# Designing a minibinder against a Peptidase S26 domain: a strand, a helix and the groove they fill

## The starting complex

The target was a Peptidase S26 domain-containing protein from Pentapetalae, possibly one domain of a longer chain. The S26 family includes the signal peptidases, which cut signal peptides from exported proteins.

Target sequence: MQVLGPSMLPTLNITGDVVLVEHLSHRIGKLGSGDLVLVRSPLDPNRTLTKRIVAMEGDRVTLSLDPTRSFSSRSLVVPKGHVWIQGDNLYVSRDSRHFGPLPYGLIEGKVFMRVWPPNSFGLLG

The binder was a 91-residue minibinder.

Starting design: MSEEELEEVLEELKEMYIRAIRLAVAASARLREVELYIVPSDDLSDEEVARIGNVLAEAVREVKREYGDKVTIRLRPEGPNAYKVTVRWRQ

Predicted structure:
Amino acid sequence: MQVLGPSMLPTLNITGDVVLVEHLSHRIGKLGSGDLVLVRSPLDPNRTLTKRIVAMEGDRVTLSLDPTRSFSSRSLVVPKGHVWIQGDNLYVSRDSRHFGPLPYGLIEGKVFMRVWPPNSFGLLG
Amino acid sequence: MSEEELEEVLEELKEMYIRAIRLAVAASARLREVELYIVPSDDLSDEEVARIGNVLAEAVREVKREYGDKVTIRLRPEGPNAYKVTVRWRQ
């Protein structure tokens, strides 16, 4: 069917995210910066999140500590056994900017394909 | 949204889910097990979320018929507003 129906689905906001996840790479240590991962929320153990690894253990991350001060920032080094993850959801700050570095044990899988939305590749980070 | 518009969207959604599950089957032949996560919009009513679940169940049944014993496909809720389809290659 030659239909521009996919544009209608995102406009109606019905389907959200549809992703394919594999459970091998995180178990054998084959994760790196840029990977999209499925994680267990450290704030709500019933909740699974899809986030992008932006820094690995040993990497430096720069933070703004006070958004009301234009020059207030700090950096930290991601601890051993942790990653720094971020998403692009402006209304939910349920990533490392909110809860800090994420332990490896909360990574449940690697997203290897985004099936939906088709135009949002790379925007999950 | 009218009921007629909703049915058209749900039919498009079913077609998309069928394609997504077929991709999961193809990937499972290489990776043995993959999971498809479906996270509907937070602003849907419980009834609308349930309708999405029904559409997903239809898509799962169709792909199960297509592949028979080659795969195991299981649909489960994932938390309050999402669904998970686990596909495992059996050959």

Everything below, structures and outcomes alike, was computed by structure prediction; nothing was measured.

The design sat on the target with two main elements. Its strand 1 ran alongside a target strand, and the backbones of binder E35, Y37 and V39 hydrogen-bonded with target V21, V19 and D17. Between them, L36 and I38 turned toward target V18, with L36 also reaching L20. Helix 1 covered a greasy surface: V9 met M8 and L12, M16 met T15, V18 and W116, A20 met V115, and A27 and L31 met F112. At the margins, L44 and I52 touched target I14, and E78 formed a salt bridge with R40.

Each mutant below was built on the template, meaning the best design so far, and compared with it.

## Strand 1 along the target's edge

The first mutant carried E35Q. E35 sits in strand 1, where its backbone paired with target V21 and its side chain hydrogen-bonded to H23 and lay against it. The binder with E35Q was predicted to bind the target less avidly than the template, which stayed as it was. The model did not settle on a placement for Q35, so its new contacts cannot be described. Glutamine is close to glutamate in size but has no charge, so the negative charge beside the target's histidine may be what mattered.

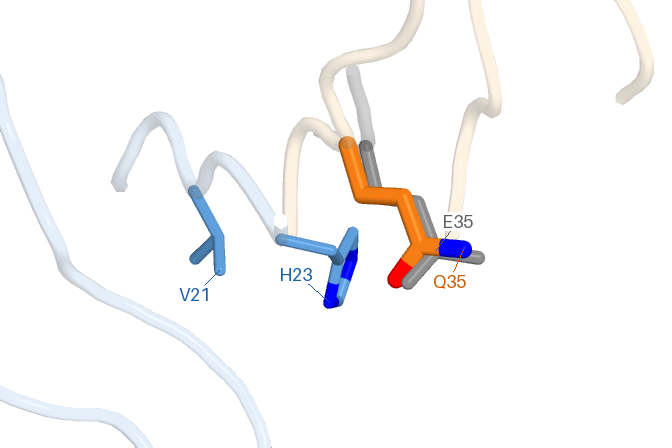
Close-up of E35Q, with the old side chain in gray, the new one in orange, and the target's V21 and H23 in blue. Throughout, dashed lines are the polar contacts of just the one model drawn; a bond that most other predictions lack is treated as absent in the text.

The next mutant combined Y37W and I38V, neighbors in strand 1. Y37 paired through its backbone with target V19 and its ring rested on V21 and L38; I38 touched V18. Flag on Y37W with I38V: possible affinity gain, by prediction, and the pair entered the template. W37 kept all the tyrosine's contacts and added T48, while V38 held on to V18. Nearby, V34 picked up target L20, and the salt bridge from E78 to R40 disappeared. Tryptophan's larger aromatic surface probably helped, but the two substitutions came together and the credit cannot be divided.

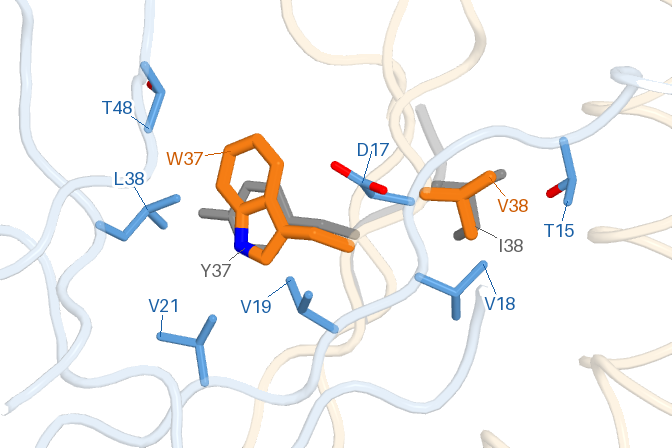
Close-up of Y37W and I38V, with the target's T15, D17, V18, V19, V21, L38 and T48.

## Helix 1 and the strand beside it

Three substitutions came next: V9I and M16L in helix 1, and V39I in strand 1. In the template V9 touched target M8, L12 and I14, M16 lay against V18 and W116, and V39 paired with D17 through its backbone. The triple mutant's predicted engagement with the target likely intensified, and all three changes were carried forward. The contacts don't explain why. I9 touched only T11, L16 kept W116 but lost V18, and I39 simply kept its backbone pairing. Elsewhere, S41 exchanged a hydrogen bond to N13 for a backbone one with I14, and M1 lost L12. No single substitution could be credited at this point.

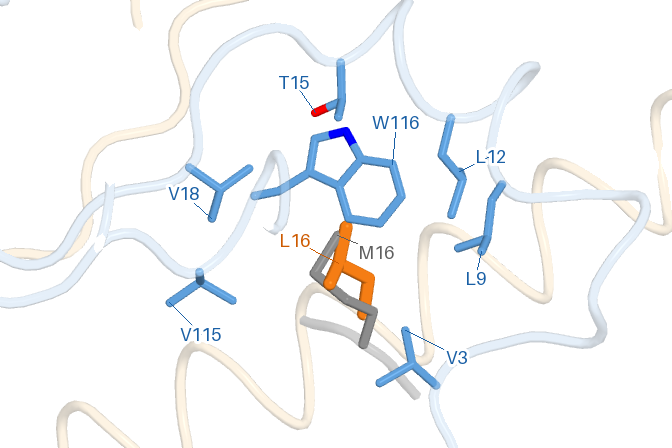
Close-up of M16L, with the target's V3, L9, L12, T15, V18, V115 and W116.

Position 35 was then revisited with E35R. The glutamate still paired with target V21 through its backbone, and its side chain still bonded to and rested against H23. The binder with E35R was predicted to bind far less avidly than the template, which was kept. Yet the modelled arginine retained every one of those contacts, so the contact pattern alone does not account for so large a drop. The likeliest reason is charge: arginine is positive, and a histidine, which can itself carry positive charge, is a poor partner for it.

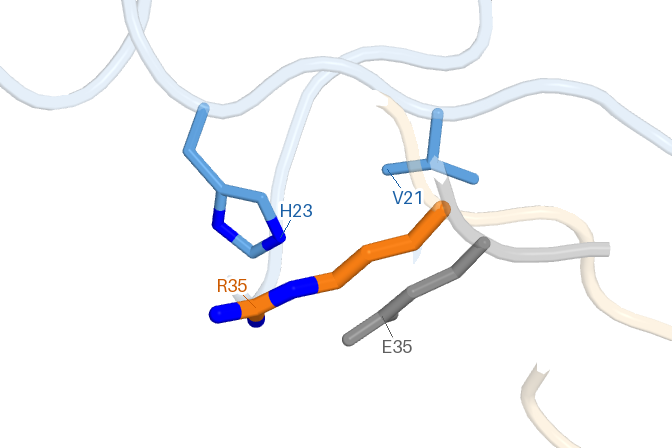
Close-up of E35R, with the target's V21 and H23.

The following mutant carried L31M, near the end of helix 1, where L31 lay against target E22 and F112. Flag on L31M: possible affinity gain, again a prediction, and M31 joined the template. M31 touched the same two residues, so the listed contacts show no difference. Methionine's unbranched, flexible chain may simply fit better against the phenylalanine ring. Because this substitution was made alone, the predicted gain belongs to it.

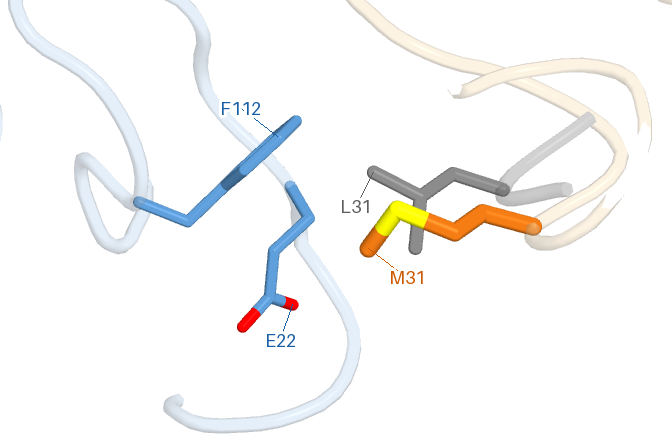
Close-up of L31M, with the target's E22 and F112.

## Strand 2, the helix face and the turn after strand 1

I73L altered strand 2, at a residue with no steady contact with the target. The I73L mutant's predicted engagement likely remained steady, and the template was left unchanged. L73 made no steady contact either, though V34 lost its touch on target L20. Swapping one greasy residue for another of the same size, away from the interface, gives little reason to expect a change.

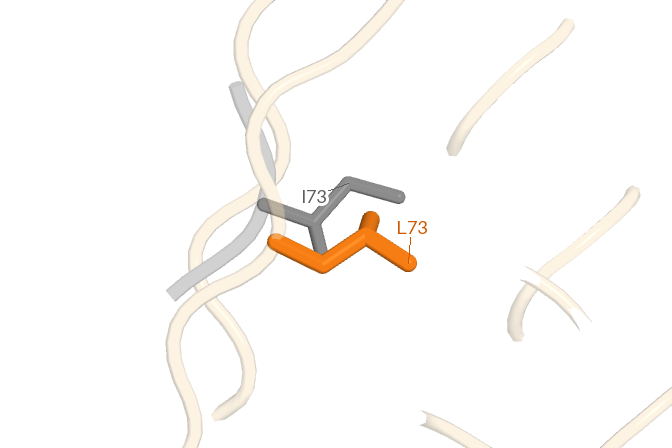
Close-up of I73L, where no target residue is close enough to be drawn.

L13I and A20F were made together in helix 1. L13 lay against target T15, and A20 against V115. The binder with both substitutions was predicted to bind less avidly than the template, so neither was kept. I13 moved its contact from T15 to I14, while F20 reached V18, V115 and W116. L36 gained V18 and V34 lost L20. More contact did not bring a better prediction. A large ring in place of a small alanine may have crowded the helix against the target, but the pair does not show which substitution was responsible.

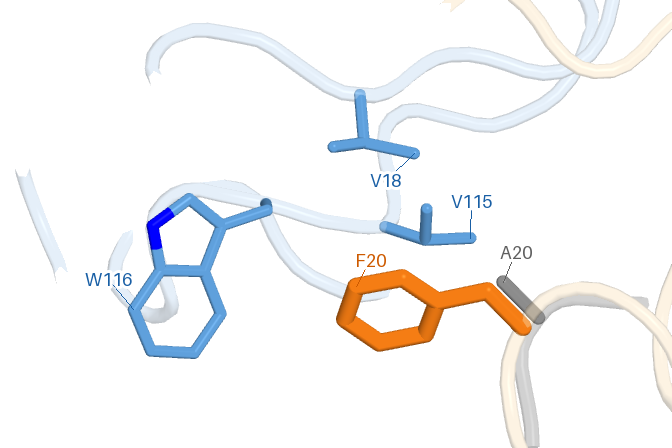
Close-up of A20F, with the target's V18, V115 and W116.

P40L changed the residue at the end of strand 1, where P40 made only light contact with target I14, T15 and G16. Flag on P40L: possible no-op for affinity, as predicted, and the template stood. L40 grazed T15 and G16 but no longer I14, and I9 came to rest on I14 instead. With so little contact on either side of the change, a neutral result is unsurprising.

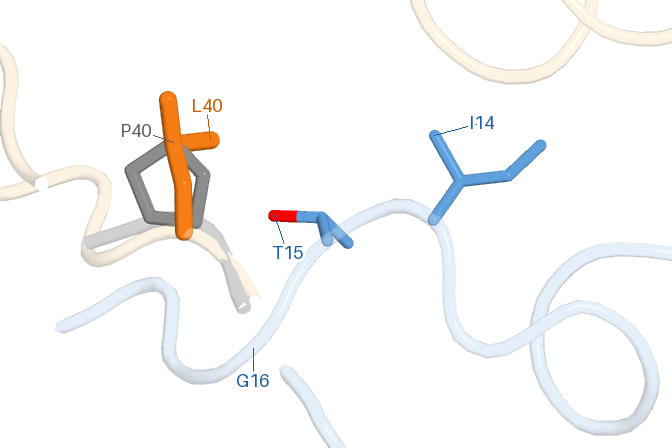
Close-up of P40L, with the target's I14, T15 and G16.

E5P and E12M were paired next, both in helix 1 and both replacing glutamates without steady contact with the target. Predicted engagement with the target likely remained steady for this mutant, and the template was retained. Neither P5 nor M12 gained a steady contact, although L13 now touched target I14. Losing two negative charges here appeared to cost little, presumably because neither residue was doing much at the interface.

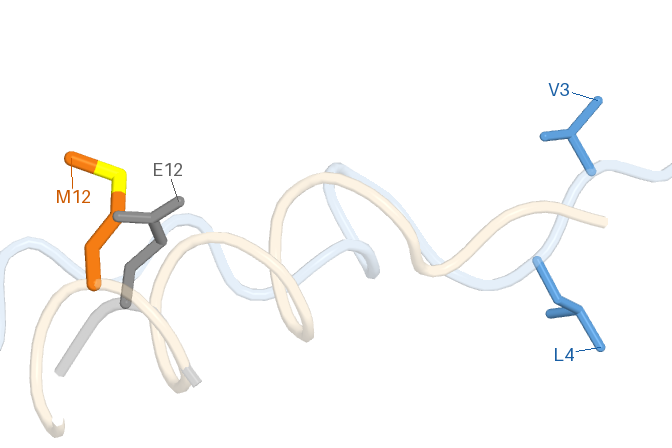
Close-up of E12M, with the target's V3 and L4.

## Strand 1 and its flanking residues

E35L and I39Y were then made together in strand 1. E35 had its backbone pairing with target V21 and its side-chain contacts with H23; I39 had only its backbone pairing with D17. The binder with both was predicted to bind less avidly than the template, and it was set aside. L35 kept the backbone pairing and still lay against H23, but lost the hydrogen bond to it. Y39 gained contact with D17 and a hydrogen bond to T50. Around them, E33 bonded to H23, I9 reached I14 and L36 reached V18, while D42 lost its salt bridge with R47. Leucine's lack of charge at position 35 may have outweighed these gains, though the pair leaves Y39 unjudged.

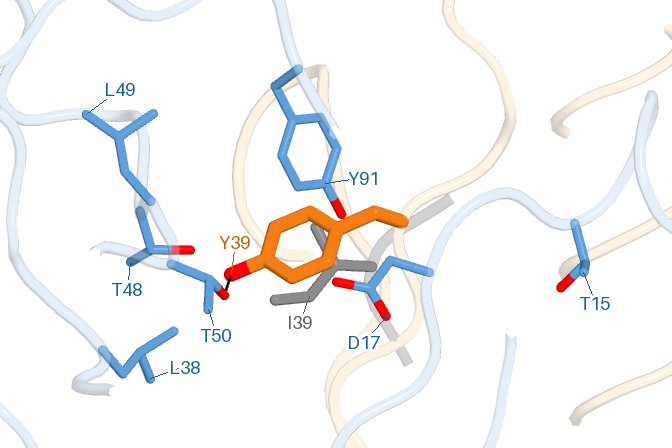
Close-up of I39Y, with the target's T15, D17, L38, T48, L49, T50 and Y91.

Another triple mutant carried E12G, W37M and D42Q. E12 had no steady contact, W37 paired with target V19 and covered V21, L38 and T48, and D42, in the loop after strand 1, held a salt bridge with R47. Flag on this combination: possible affinity loss, on prediction, and the template was unchanged. M37 kept the backbone pairing and touched V19, V21 and L38, but not T48. Q42 only grazed R47 and L49, and E78 regained its salt bridge with R40. I9 also reached I14, and L36 reached V18. The loss could reflect the missing aromatic ring, the missing charge at 42, or both.

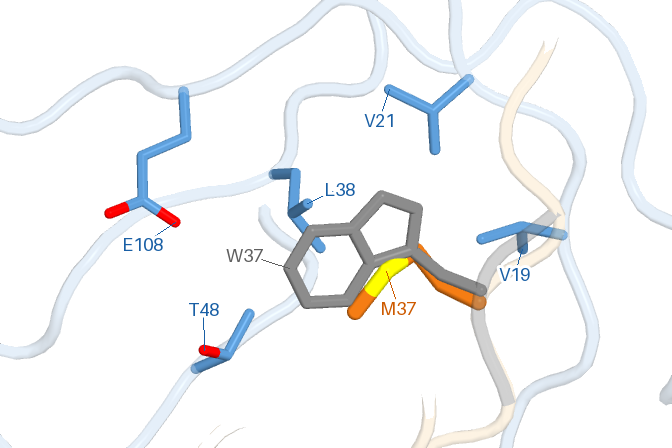
Close-up of W37M, with the target's V19, V21, L38, T48 and E108.

E12V, L13F and V38K followed as a set. E12 had no steady contact, L13 lay against target T15, and V38 lay against V18. Engagement with the target was predicted to fade sharply, and the template was kept. F13 spread over L12, T15 and W116, and K38 rested on T15 and V18 while its side chain bonded to the backbone of T15 and G16. Y17 lost its hydrogen bond to T15, and V34 lost L20; M1 gained T11 and L36 gained V18. A charged lysine against a valine is a plausible part of the problem, but the set does not isolate it.

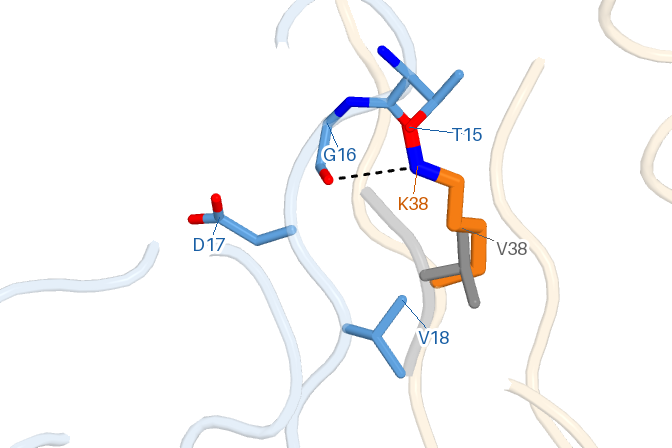
Close-up of V38K, with the target's T15, G16, D17 and V18.

## Where helix and strand close over the groove

L13M, L16M and L36F were tried together. In the template L13 touched target T15, L16 touched W116 and L36 touched L20. The binder with all three was predicted to bind far less avidly than the template, which remained in place. The model gave no settled position for any of the new side chains, so there are no contacts to compare. Phenylalanine's bulk at 36 may have disturbed the packing, but that is only a guess. Methionine had occupied position 16 in the starting design, so it is not obviously to blame.

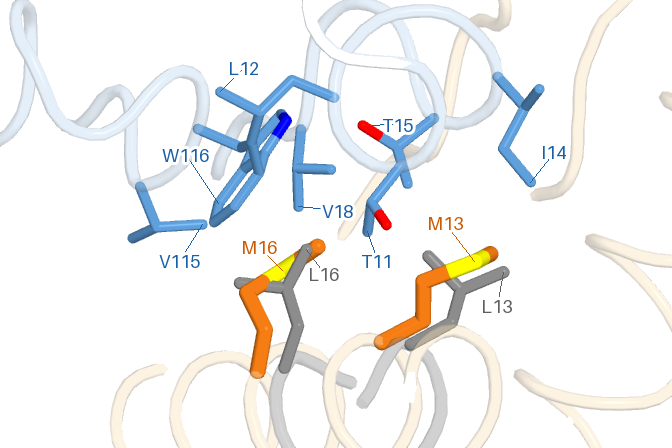
Close-up of L16M and L13M, with the target's T11, L12, I14, T15, V18, V115 and W116.

E12Q returned to helix 1 and the glutamate with no steady target contact. Flag on E12Q: possible no-op for affinity, as modelled, and E12 stayed in the template. Q12 brushed target M8, T11 and L12 without settling on any of them. Removing the charge made no visible difference, which suggests that charge matters little at this spot.

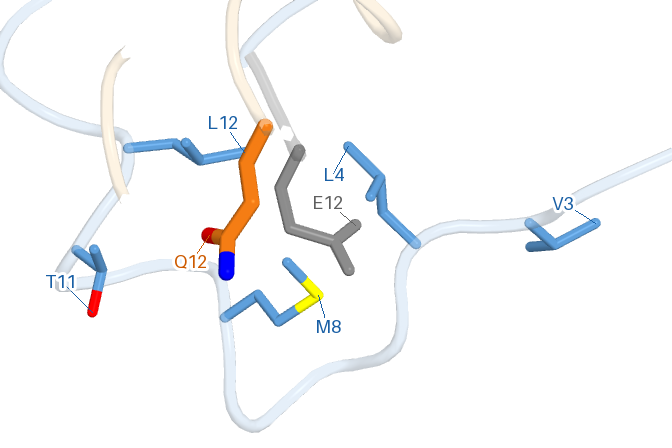
Close-up of E12Q, with the target's V3, L4, M8, T11 and L12.

I39V restored the starting residue at position 39, where the isoleucine's listed contact was its backbone pairing with target D17. The I39V mutant's predicted engagement likely faded, and I39 was kept. V39 made the same backbone pairing, so the difference presumably lies in the side chain: valine is smaller and offers less greasy surface. This single change also suggests that V39I had contributed to the earlier triple mutant's gain.

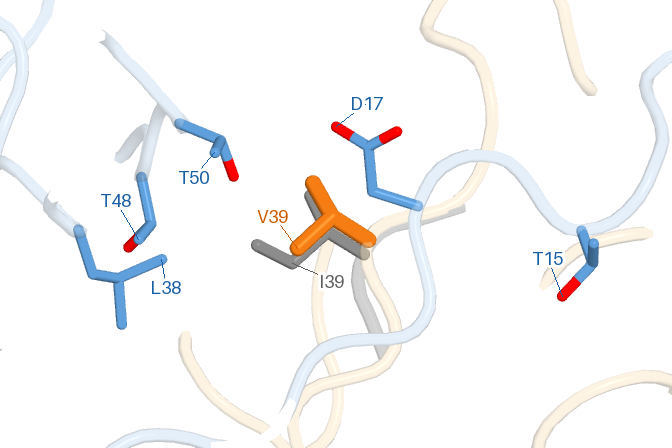
Close-up of I39V, with the target's T15, D17, L38, T48 and T50.

I39F put an aromatic ring at the same position, replacing the isoleucine that paired with D17 through its backbone. The binder with I39F was predicted to bind more avidly than the template, and F39 was carried forward. Its backbone now paired with target G16 as well as D17, its ring covered D17, L38 and T50, and L36 gained V18. The ring's larger surface is the likely reason.

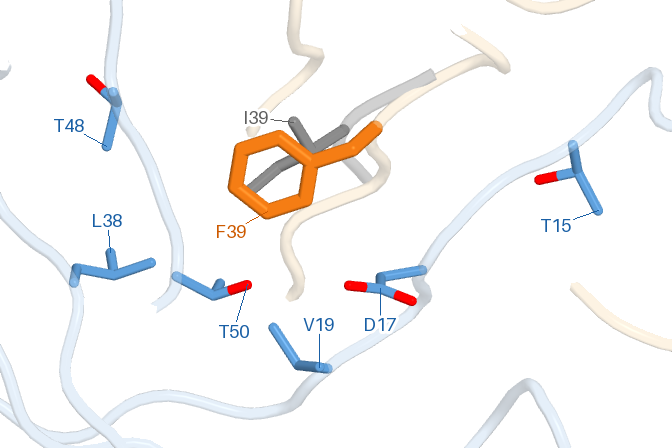
Close-up of I39F, with the target's T15, D17, V19, L38, T48 and T50.

E12D shortened the helix 1 glutamate, which in this template rested on target M8. Flag on E12D: possible no-op for affinity, by prediction, and the template stood. D12 merely grazed T11. The charge was unchanged and only one contact was at stake, so little was likely to shift.

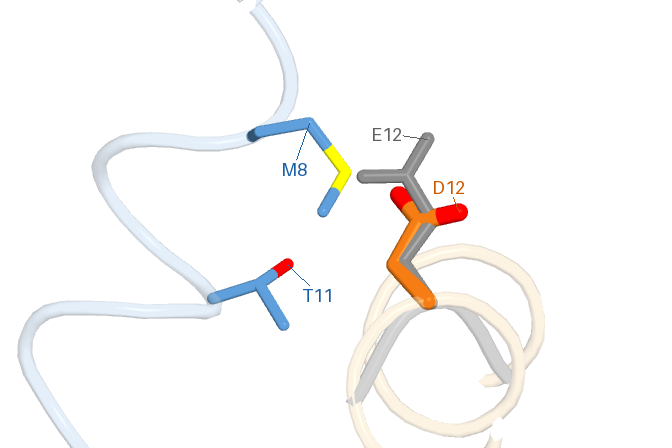
Close-up of E12D, with the target's M8 and T11.

The best design overall was therefore the template with F39. It carried V9I, M16L, L31M, Y37W, I38V and V39F relative to the start, and was predicted to bind far better than it.

Final design: MSEEELEEILEELKELYIRAIRLAVAASARMREVELWVFPSDDLSDEEVARIGNVLAEAVREVKREYGDKVTIRLRPEGPNAYKVTVRWRQ

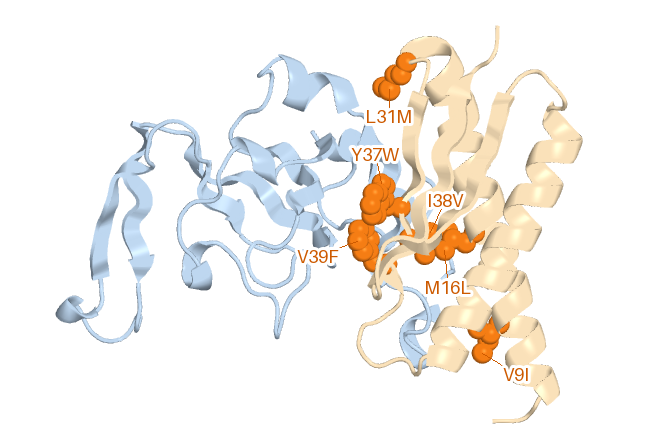
The whole final complex, with the target in pale blue, the binder in pale orange, and the side chains that differ from the start as orange spheres.

## What this target wants from a binder

The predictions favor a strand that pairs with the target's edge from G16 to V21, backed by a helix with a greasy face. Position 35 calls for glutamate beside H23: glutamine alone did worse, arginine alone far worse, and leucine fell short in a pair. Position 39 rewards greasy surface, with phenylalanine ahead of isoleucine and isoleucine ahead of valine; tyrosine was seen only alongside E35L and remains open.

Tryptophan at 37 and valine at 38 are favored as a pair, over V21, L38 and T48 and against V18. Methionine at 37 and lysine at 38 appeared only in mutants that lost ground, so caution there is sensible but unproven.

On the helix, methionine at 31 is favored over leucine against E22 and F112. Leucine at 13 and 16, alanine at 20 and leucine at 36 are the safer choices, though every alternative was tested in combination. Adding bulk at 20 or 36 is a risk, not a proven fault. Position 12 tolerated glutamine and aspartate, and positions 40 and 73 each accepted leucine, so changes there promise little. An acid at 42 facing R47 is worth keeping until it is tested alone.